# Side-chain replacements in a nanobody against a YCII-related domain-containing protein

The target was a YCII-related domain-containing protein from Actinomycetes.

Target sequence: MDDGAAHEPEEWVVLLHTPGPGVDGPIFGDPRFAHHRAFLQSMAERGWLVAAGPFGDAGAEGMTVLRVRGPGAAAEAKRLAEADQSVTQGLLTVRVRPWRVVSQAEPATS

Starting nanobody, numbered sequentially along the chain: EVQLVESGGGLVQAGGSLRLSCVASGIISFGDFMAWYRQPPGNERDWVATIIGGWTYYADSVKGRFTVSRDNAKNTLYLQMNSLEPEDTATYYCWDFDEKIWGQGTLVTVSS

In silico complex, binder last:
Amino acid sequence: MDDGAAHEPEEWVVLLHTPGPGVDGPIFGDPRFAHHRAFLQSMAERGWLVAAGPFGDAGAEGMTVLRVRGPGAAAEAKRLAEADQSVTQGLLTVRVRPWRVVSQAEPATS
Amino acid sequence: EVQLVESGGGLVQAGGSLRLSCVASGIISFGDFMAWYRQPPGNERDWVATIIGGWTYYADSVKGRFTVSRDNAKNTLYLQMNSLEPEDTATYYCWDFDEKIWGQGTLVTVSS
């Protein structure tokens, strides 16, 4: 069987957010957080958003997991994450990390 | 235009309870990212509580006494305020992070 179209490998990108320098008020009470939600909505519209949310332990830190496909998509995800206005306006700091998935459960087929 | 309308404020004695409501009017229902703020007389507006999806967050001064919740079928955000203290006296506002709009406010006065 000739597979003429290459499957583009998926790449995983993890975004780690912490409060920006000098931010000592509550993140979720800061109006600038609306920009971060707009960023997450744009990731969902692209089909890249797997999950996002704050960590359940103390602090205002959070994680977003993206799964992207295609040439340059991981670099573009990094660019967009760094351009999130919640980041550029100093509410959040982001660290963008490629993530090599070596174990992944498949959903059960009903 | 979407408007947020707060209600349920009033005069209550210290130790009492009130439930505030915030209803969105117009063609847009609430987003899943809403908050309550309050403005004490002569002071700046302070954050009180936020609800994001199923998660809630509270200012330290109200933790354990206030509960934010929503009823999506009624397009209504609530703030249950228990064990009220005189320092809770303020005009209370709801805020929609997606629409970036404030309500007009509802006054809560807590007397000793």
């Amino acid at each position: 069987m000739d597979d003429g179209a290459a499957h583009e490998p998926e790449e995983w990108v993890v975004l780690l957010h912490t409060p920006g320098p000098g931010v000592d008020g509550p993140i979720f009470g800061d109006p600038r957080f609306a920009h971060h939600r707009a960023f997450l909505q744009s990731m969902a519209e692209r089909g890249w958003l797997v999950a996002a949310g704050p960590f359940g332990d103390a602090g205002a830190e959070g994680m977003t997991v993206l799964r992207v496909r295609g040439p340059g998509a991981a670099a573009e995800a990094k660019r967009l994450a760094e351009a999130d206005q919640s980041v550029t306006q100093g509410l959040l700091t982001v660290r963008v990390r490629p993530w090599r998935v070596v174990s992944q459960a498949e959903p059960a087929t009903s | 235009e979407v408007q947020l309308v707060e209600s349920g404020g009033g005069l209550v004695q210290a130790g009492g309870s009130l439930r505030l409501s915030c209803v969105a009017s117009g063609i847009i229902s609430f987003g899943d990212f809403m908050a309550w703020y309050r403005q004490p007389p002569g002071n700046e507006r302070d954050w009180v509580a936020t609800i994001i999806g199923g998660w809630t967050y509270y200012a330290d001064s109200v933790k354990g006494r206030f509960t934010v919740s929503r009823d999506n079928a009624k397009n209504t955000l609530y703030l249950q305020m228990n064990s009220l203290e005189p320092e809770d006296t303020a005009t209370y506002y709801c805020w929609d992070f997606d629409e970036k709009i404030w309500g007009q406010g509802t006054l809560v006065t807590v007397s000793s």

All structures and binding effects here were predicted by computation, and none should be taken as an experimental result.

1. The first mutant carried Y57R in CDR2, where the tyrosine lay against target F28. It showed reduced predicted binding compared with the starting design. The model could not place it reliably, so its contacts were unknown. A flexible, charged arginine was probably a poor substitute for a ring beside phenylalanine.

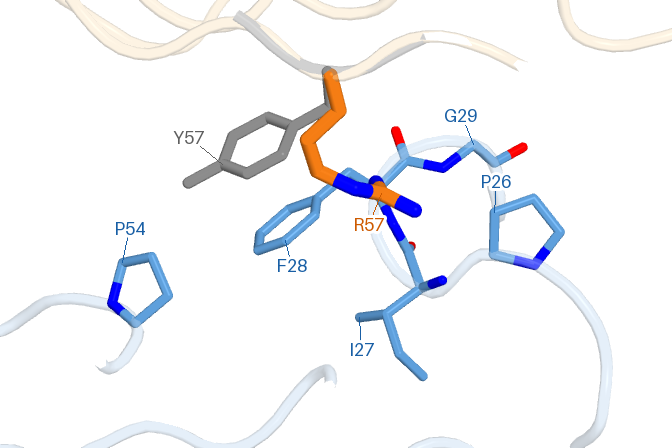
Y57R overlaid on the earlier pose near target P26, I27, F28, G29 and P54, with the old side chain gray, the new one orange and target residues blue. Each close-up shows one of several predicted models, with close polar atoms joined by dashes; the discussion ignores those that don't recur across predictions.

2. F97W enlarged a CDR3 ring that touched target P31 and A34. Following this replacement, modelled binding was impaired, and the starting design remained the current lead. No dependable binding arrangement emerged. The indole may have been too bulky to sit where phenylalanine met this helix.

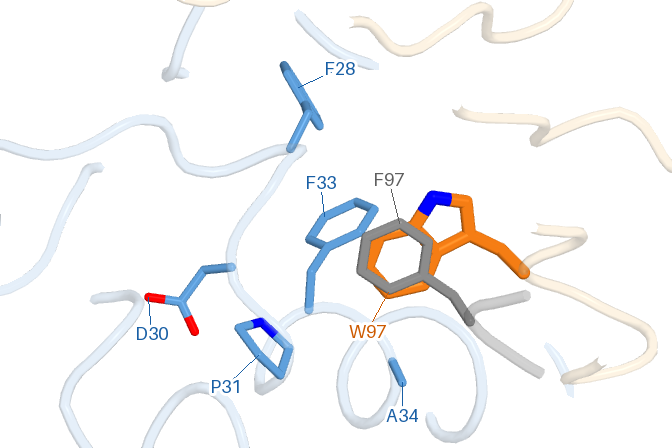
F97W beside target F28, D30, P31, F33 and A34.

3. I52E put an acid in CDR2, in place of an isoleucine that contacted target F33. The mutant was predicted to be affinity-lowering. Its position on the target was uncertain, but a carboxylate would be expected to pay a price for shedding water next to an aromatic ring.

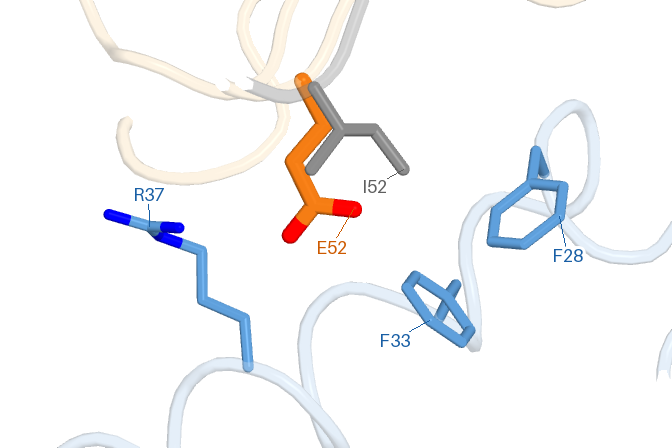
I52E superimposed on the earlier pose, with target F28, F33 and R37.

4. F33E replaced the nanobody's own F33, a CDR1 residue that rested against target R37. This mutant showed weaker computed binding. Although glutamate could in principle pair with arginine, the model found no convincing complex. The position probably needed nonpolar bulk more than a complementary charge.

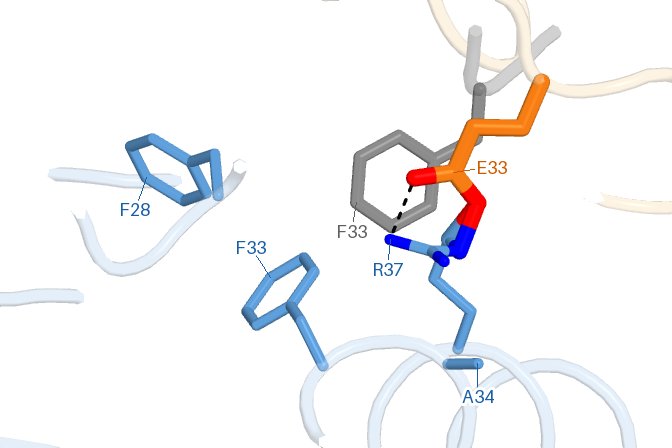
Nanobody replacement F33E with target F28, F33, A34 and R37.

5. T50H changed a CDR2 threonine that both touched target F28 and hydrogen-bonded to its backbone. With histidine there, predicted binding was impaired. The new contacts could not be assigned, though a rigid ring would plausibly struggle to make the same bond from the space occupied by a small threonine.

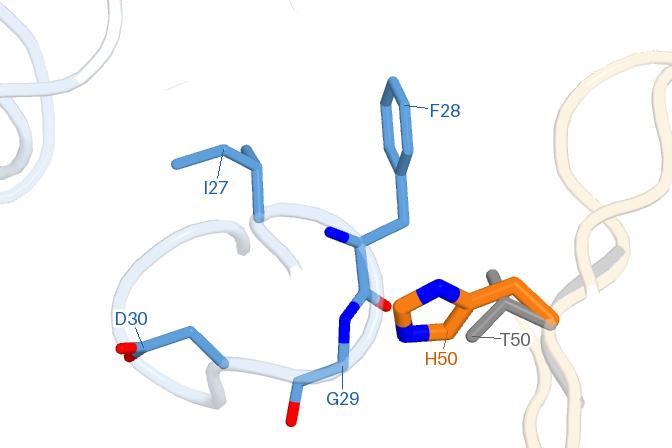
T50H laid over the earlier pose, alongside target I27, F28, G29 and D30.

6. Y57L and D98Y came together, removing the CDR2 ring next to target F28 and the CDR3 aspartate that formed a salt bridge with target R37. The pair was modelled as affinity-lowering, and no trustworthy structure resulted. Loss of the aromatic contact, the charge pair or both could have been responsible.

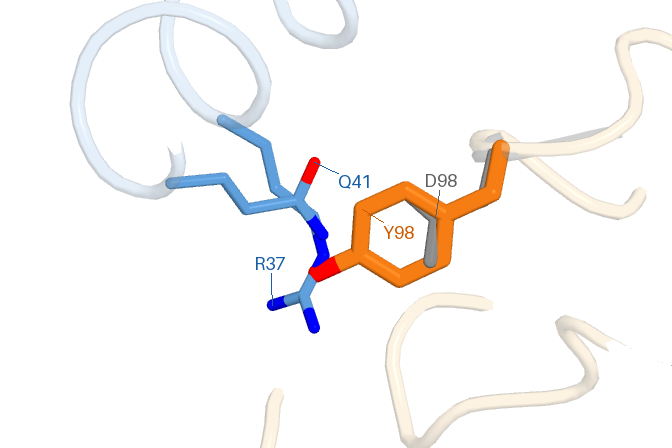
D98Y from the double mutant, overlaid on the earlier pose near target R37 and Q41.

7. T50N and I52L altered two CDR2 residues: the threonine bonded to the backbone of target F28 and the isoleucine touching target F33. The mutant showed reduced predicted binding, leaving the starting design as the current lead. Its placement was unresolved. Both replacements roughly preserved polarity but removed beta branching, so shape may have mattered at either position.

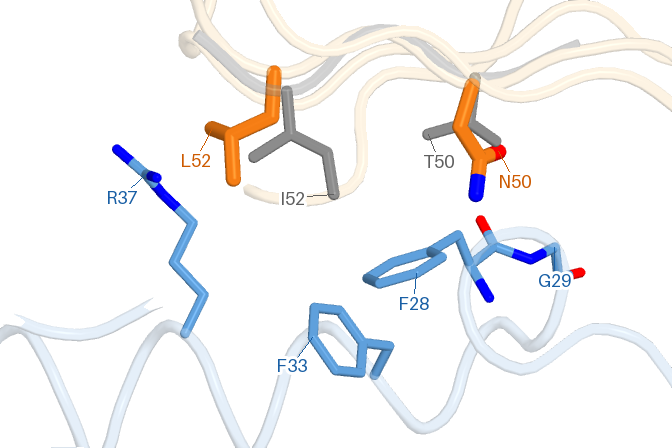
T50N and I52L superimposed on the earlier pose, with target F28, G29, F33 and R37.

8. E99R reversed the charge of a CDR3 residue that had no lasting contact with the target. Following the replacement, predicted binding improved, and this mutant became the current lead. R99 made no regular contact either. However, nanobody F97 now reached target F33 and nanobody K100 met target A34, while the salt bridge from nanobody D32 to target R37 was lost. The benefit was probably indirect, perhaps through a change in how CDR3 settled against the helix.

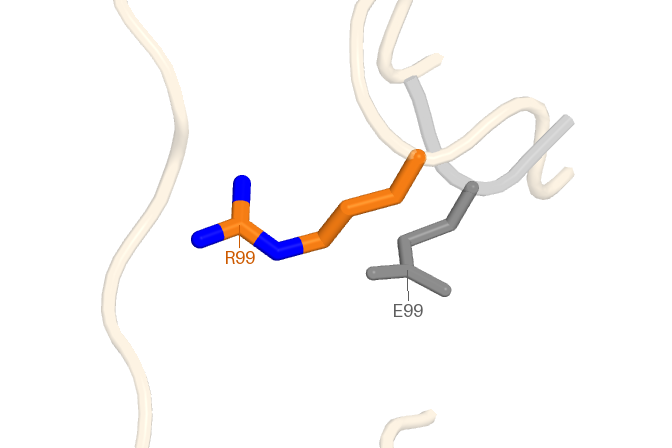
E99R in the nanobody, with no target residue near enough to be drawn.

9. K100P, made on the E99R background, replaced the CDR3 lysine that touched target A34. It was predicted to be strongly affinity-enhancing and was carried forward in the current lead. Proline touched the same alanine, so the contacts alone did not explain the gain. Its ring may have held the loop in a suitable shape while offering a compact nonpolar surface to the alanine methyl group.

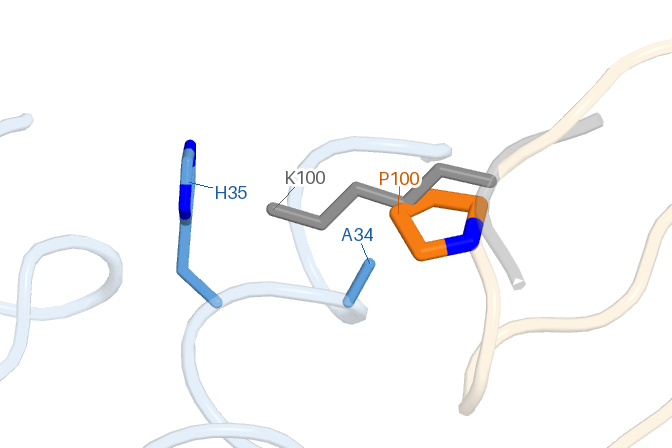
K100P next to target A34 and H35.

10. F97Y and D98T changed neighbouring CDR3 residues. The phenylalanine had covered target P31, F33 and A34, and the aspartate had paired with target R37. The mutant showed greatly reduced binding in the model and could not be positioned with any certainty. Tyrosine added a hydroxyl at a nonpolar patch and threonine removed the charge facing the arginine, either of which might have been costly.

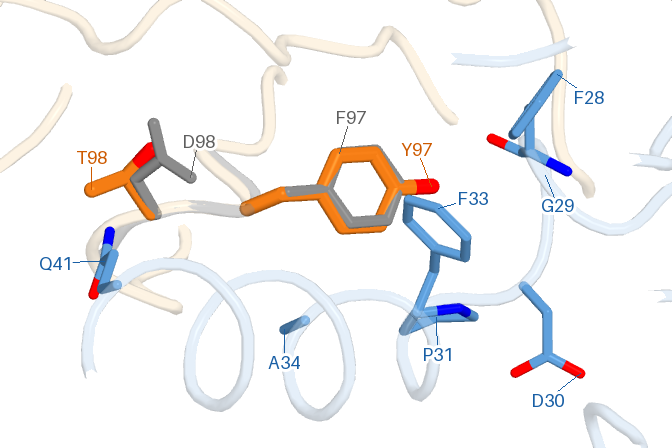
F97Y and D98T laid over the earlier pose, with target residues including P31, F33, A34 and Q41.

11. G31L and F33M were both in CDR1, where the glycine had no consistent target partner and the phenylalanine contacted target F33 and R37. After these replacements, computed binding improved, and both joined the current lead. M33 kept the old contacts and also reached target F28, whereas L31 found no regular partner. Flexible, nonpolar methionine may have fitted the aromatic patch better, but leucine could also have helped by restricting the loop. Neither was tried alone.

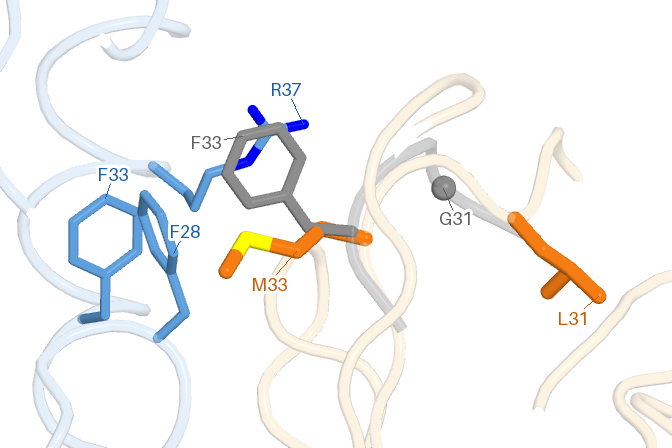
Nanobody replacements G31L and F33M with target F28, F33 and R37.

12. F30N and D32E changed a CDR1 phenylalanine without a persistent target contact and an aspartate that by now only grazed target R37. The mutant was predicted to be roughly affinity-preserving, and the current lead was kept. N30 gained no partner, and E32 still only brushed the arginine despite its extra length. Both positions seemed peripheral.

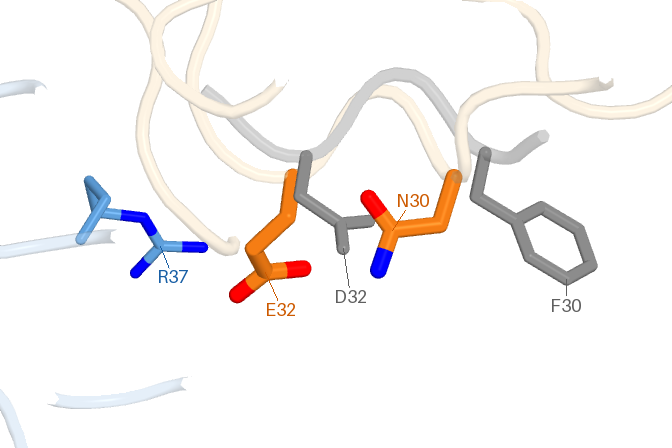
F30N and D32E shown with target R37.

13. T50F and D98H replaced the CDR2 threonine that hydrogen-bonded to the backbone of target F28 and the CDR3 aspartate that paired with target R37. This mutant showed much weaker predicted binding, with no reliable geometry to inspect. Phenylalanine was larger and lacked the hydroxyl, and histidine offered no negative charge. Both polar links were probably lost, although their shares of the damage could not be separated.

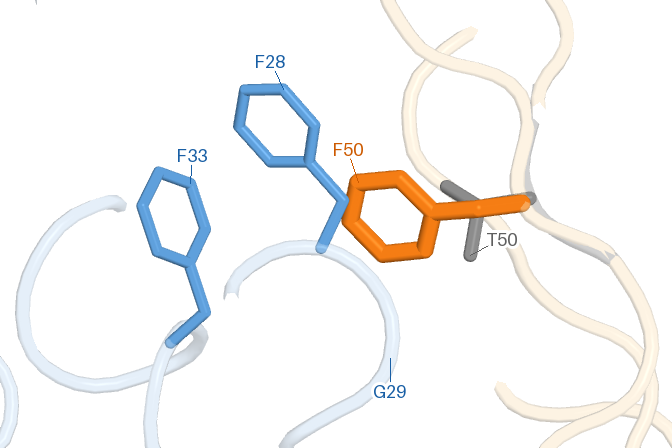
T50F from the double mutant, superimposed on the earlier pose near target F28, G29 and F33.

14. G54D added an acidic side chain at a CDR2 glycine that did not regularly touch the target. Following the replacement, modelled binding was essentially unchanged, and it was not adopted. D54 formed no lasting contact either, which suggested that the added charge stayed in solvent.

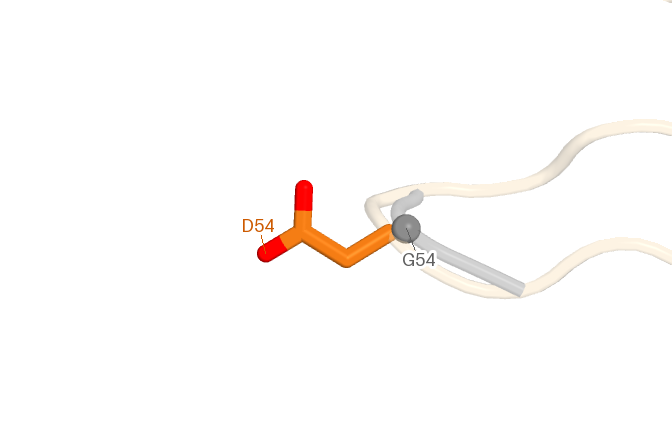
G54D in the nanobody, with no target residue close enough to appear.

15. D32S removed the charge from the CDR1 aspartate at the edge of target R37. The mutant came out as about affinity-preserving in the prediction, so the current lead stood. Serine made the same glancing contact. Together with the earlier glutamate mutant, this suggested that neither charge nor length mattered much at nanobody position 32 in this background.

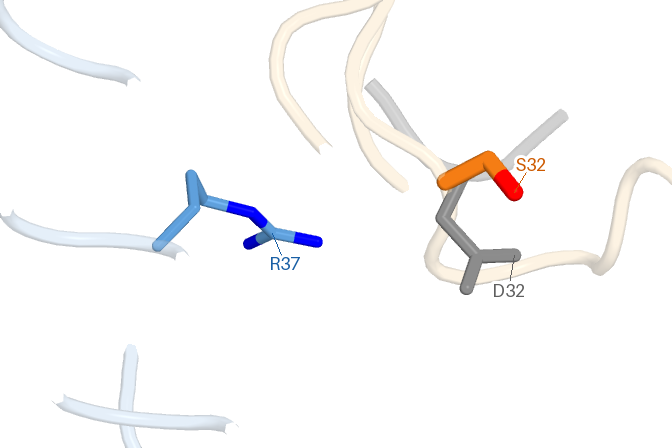
D32S beside target R37.

16. W95H and D98W changed the CDR3 tryptophan lying against target P31 and the aspartate paired with target R37. The mutant showed sharply reduced predicted binding and was not kept. H95 had no stable contact, and the nanobody shifted. W98 lay against target L40, Q41 and L49, with a backbone hydrogen bond to Q41, and nanobody W55 reached target G56. Meanwhile, nanobody M33 lost target R37, and framework Y37 lost both its bond to the backbone of target G29 and its contact with target P31. The new contacts apparently could not make up for the old ones, though neither replacement could be blamed individually.

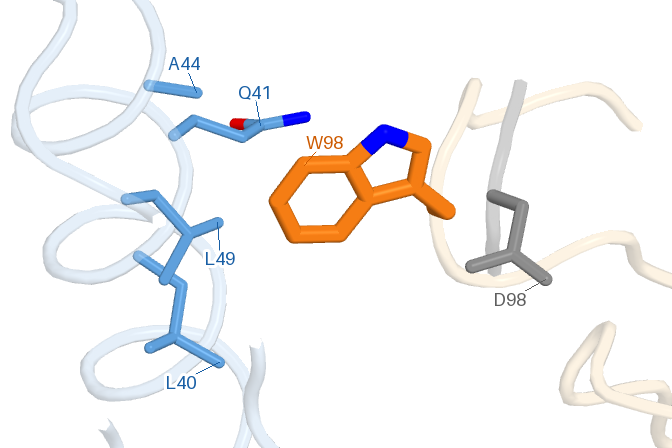
D98W with target L40, Q41, A44 and L49, the previous nanobody overlaid on the new pose.

The best design overall carried G31L, F33M, E99R and K100P. It was predicted to bind far better than the starting nanobody, and its interface was modelled with confidence.

Final sequence: EVQLVESGGGLVQAGGSLRLSCVASGIISFLDMMAWYRQPPGNERDWVATIIGGWTYYADSVKGRFTVSRDNAKNTLYLQMNSLEPEDTATYYCWDFDRPIWGQGTLVTVSS

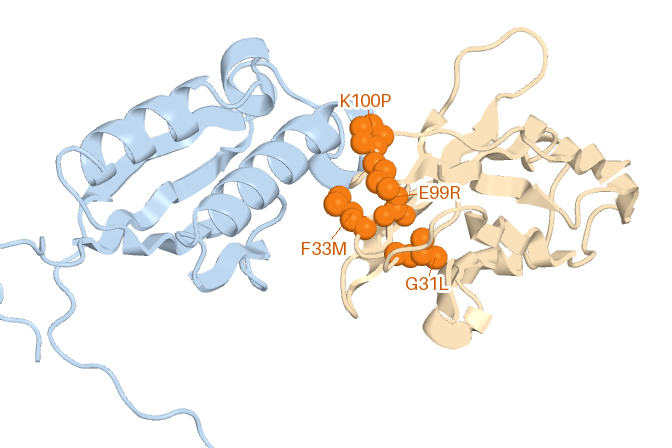
The whole final complex, with the target pale blue, the nanobody pale orange and side chains that differ from the start as orange spheres.

The predictions favored a largely nonpolar surface fitted around target F28, P31, F33 and A34. Nanobody M33, T50, Y57 and framework W47 surrounded target F28, with W47 also touching target P26 and G29. Nanobody Y37, W95, F97 and W102 gathered around target P31, while F97 and P100 covered target A34. The polar links ran from nanobody Y37 and T50 to the backbone of target G29 and F28, respectively, and from nanobody D98 to target R37.

On the nanobody, the preferred side chains were a small hydroxyl-bearing threonine at 50, tyrosine at 57, phenylalanine rather than tryptophan at 97, a nonpolar residue at 33 and proline at 100. Arginine was favored over glutamate at 99, apparently indirectly. Aspartate at 98 looked worth keeping, since every mutant lacking it fared worse, although each also carried a second replacement. Positions 30, 32 and 54 tolerated what was tried. The predictions argued against acids at 33 or 52, arginine at 57, rings at 50, and trading the established contacts for new ones farther along the target helix.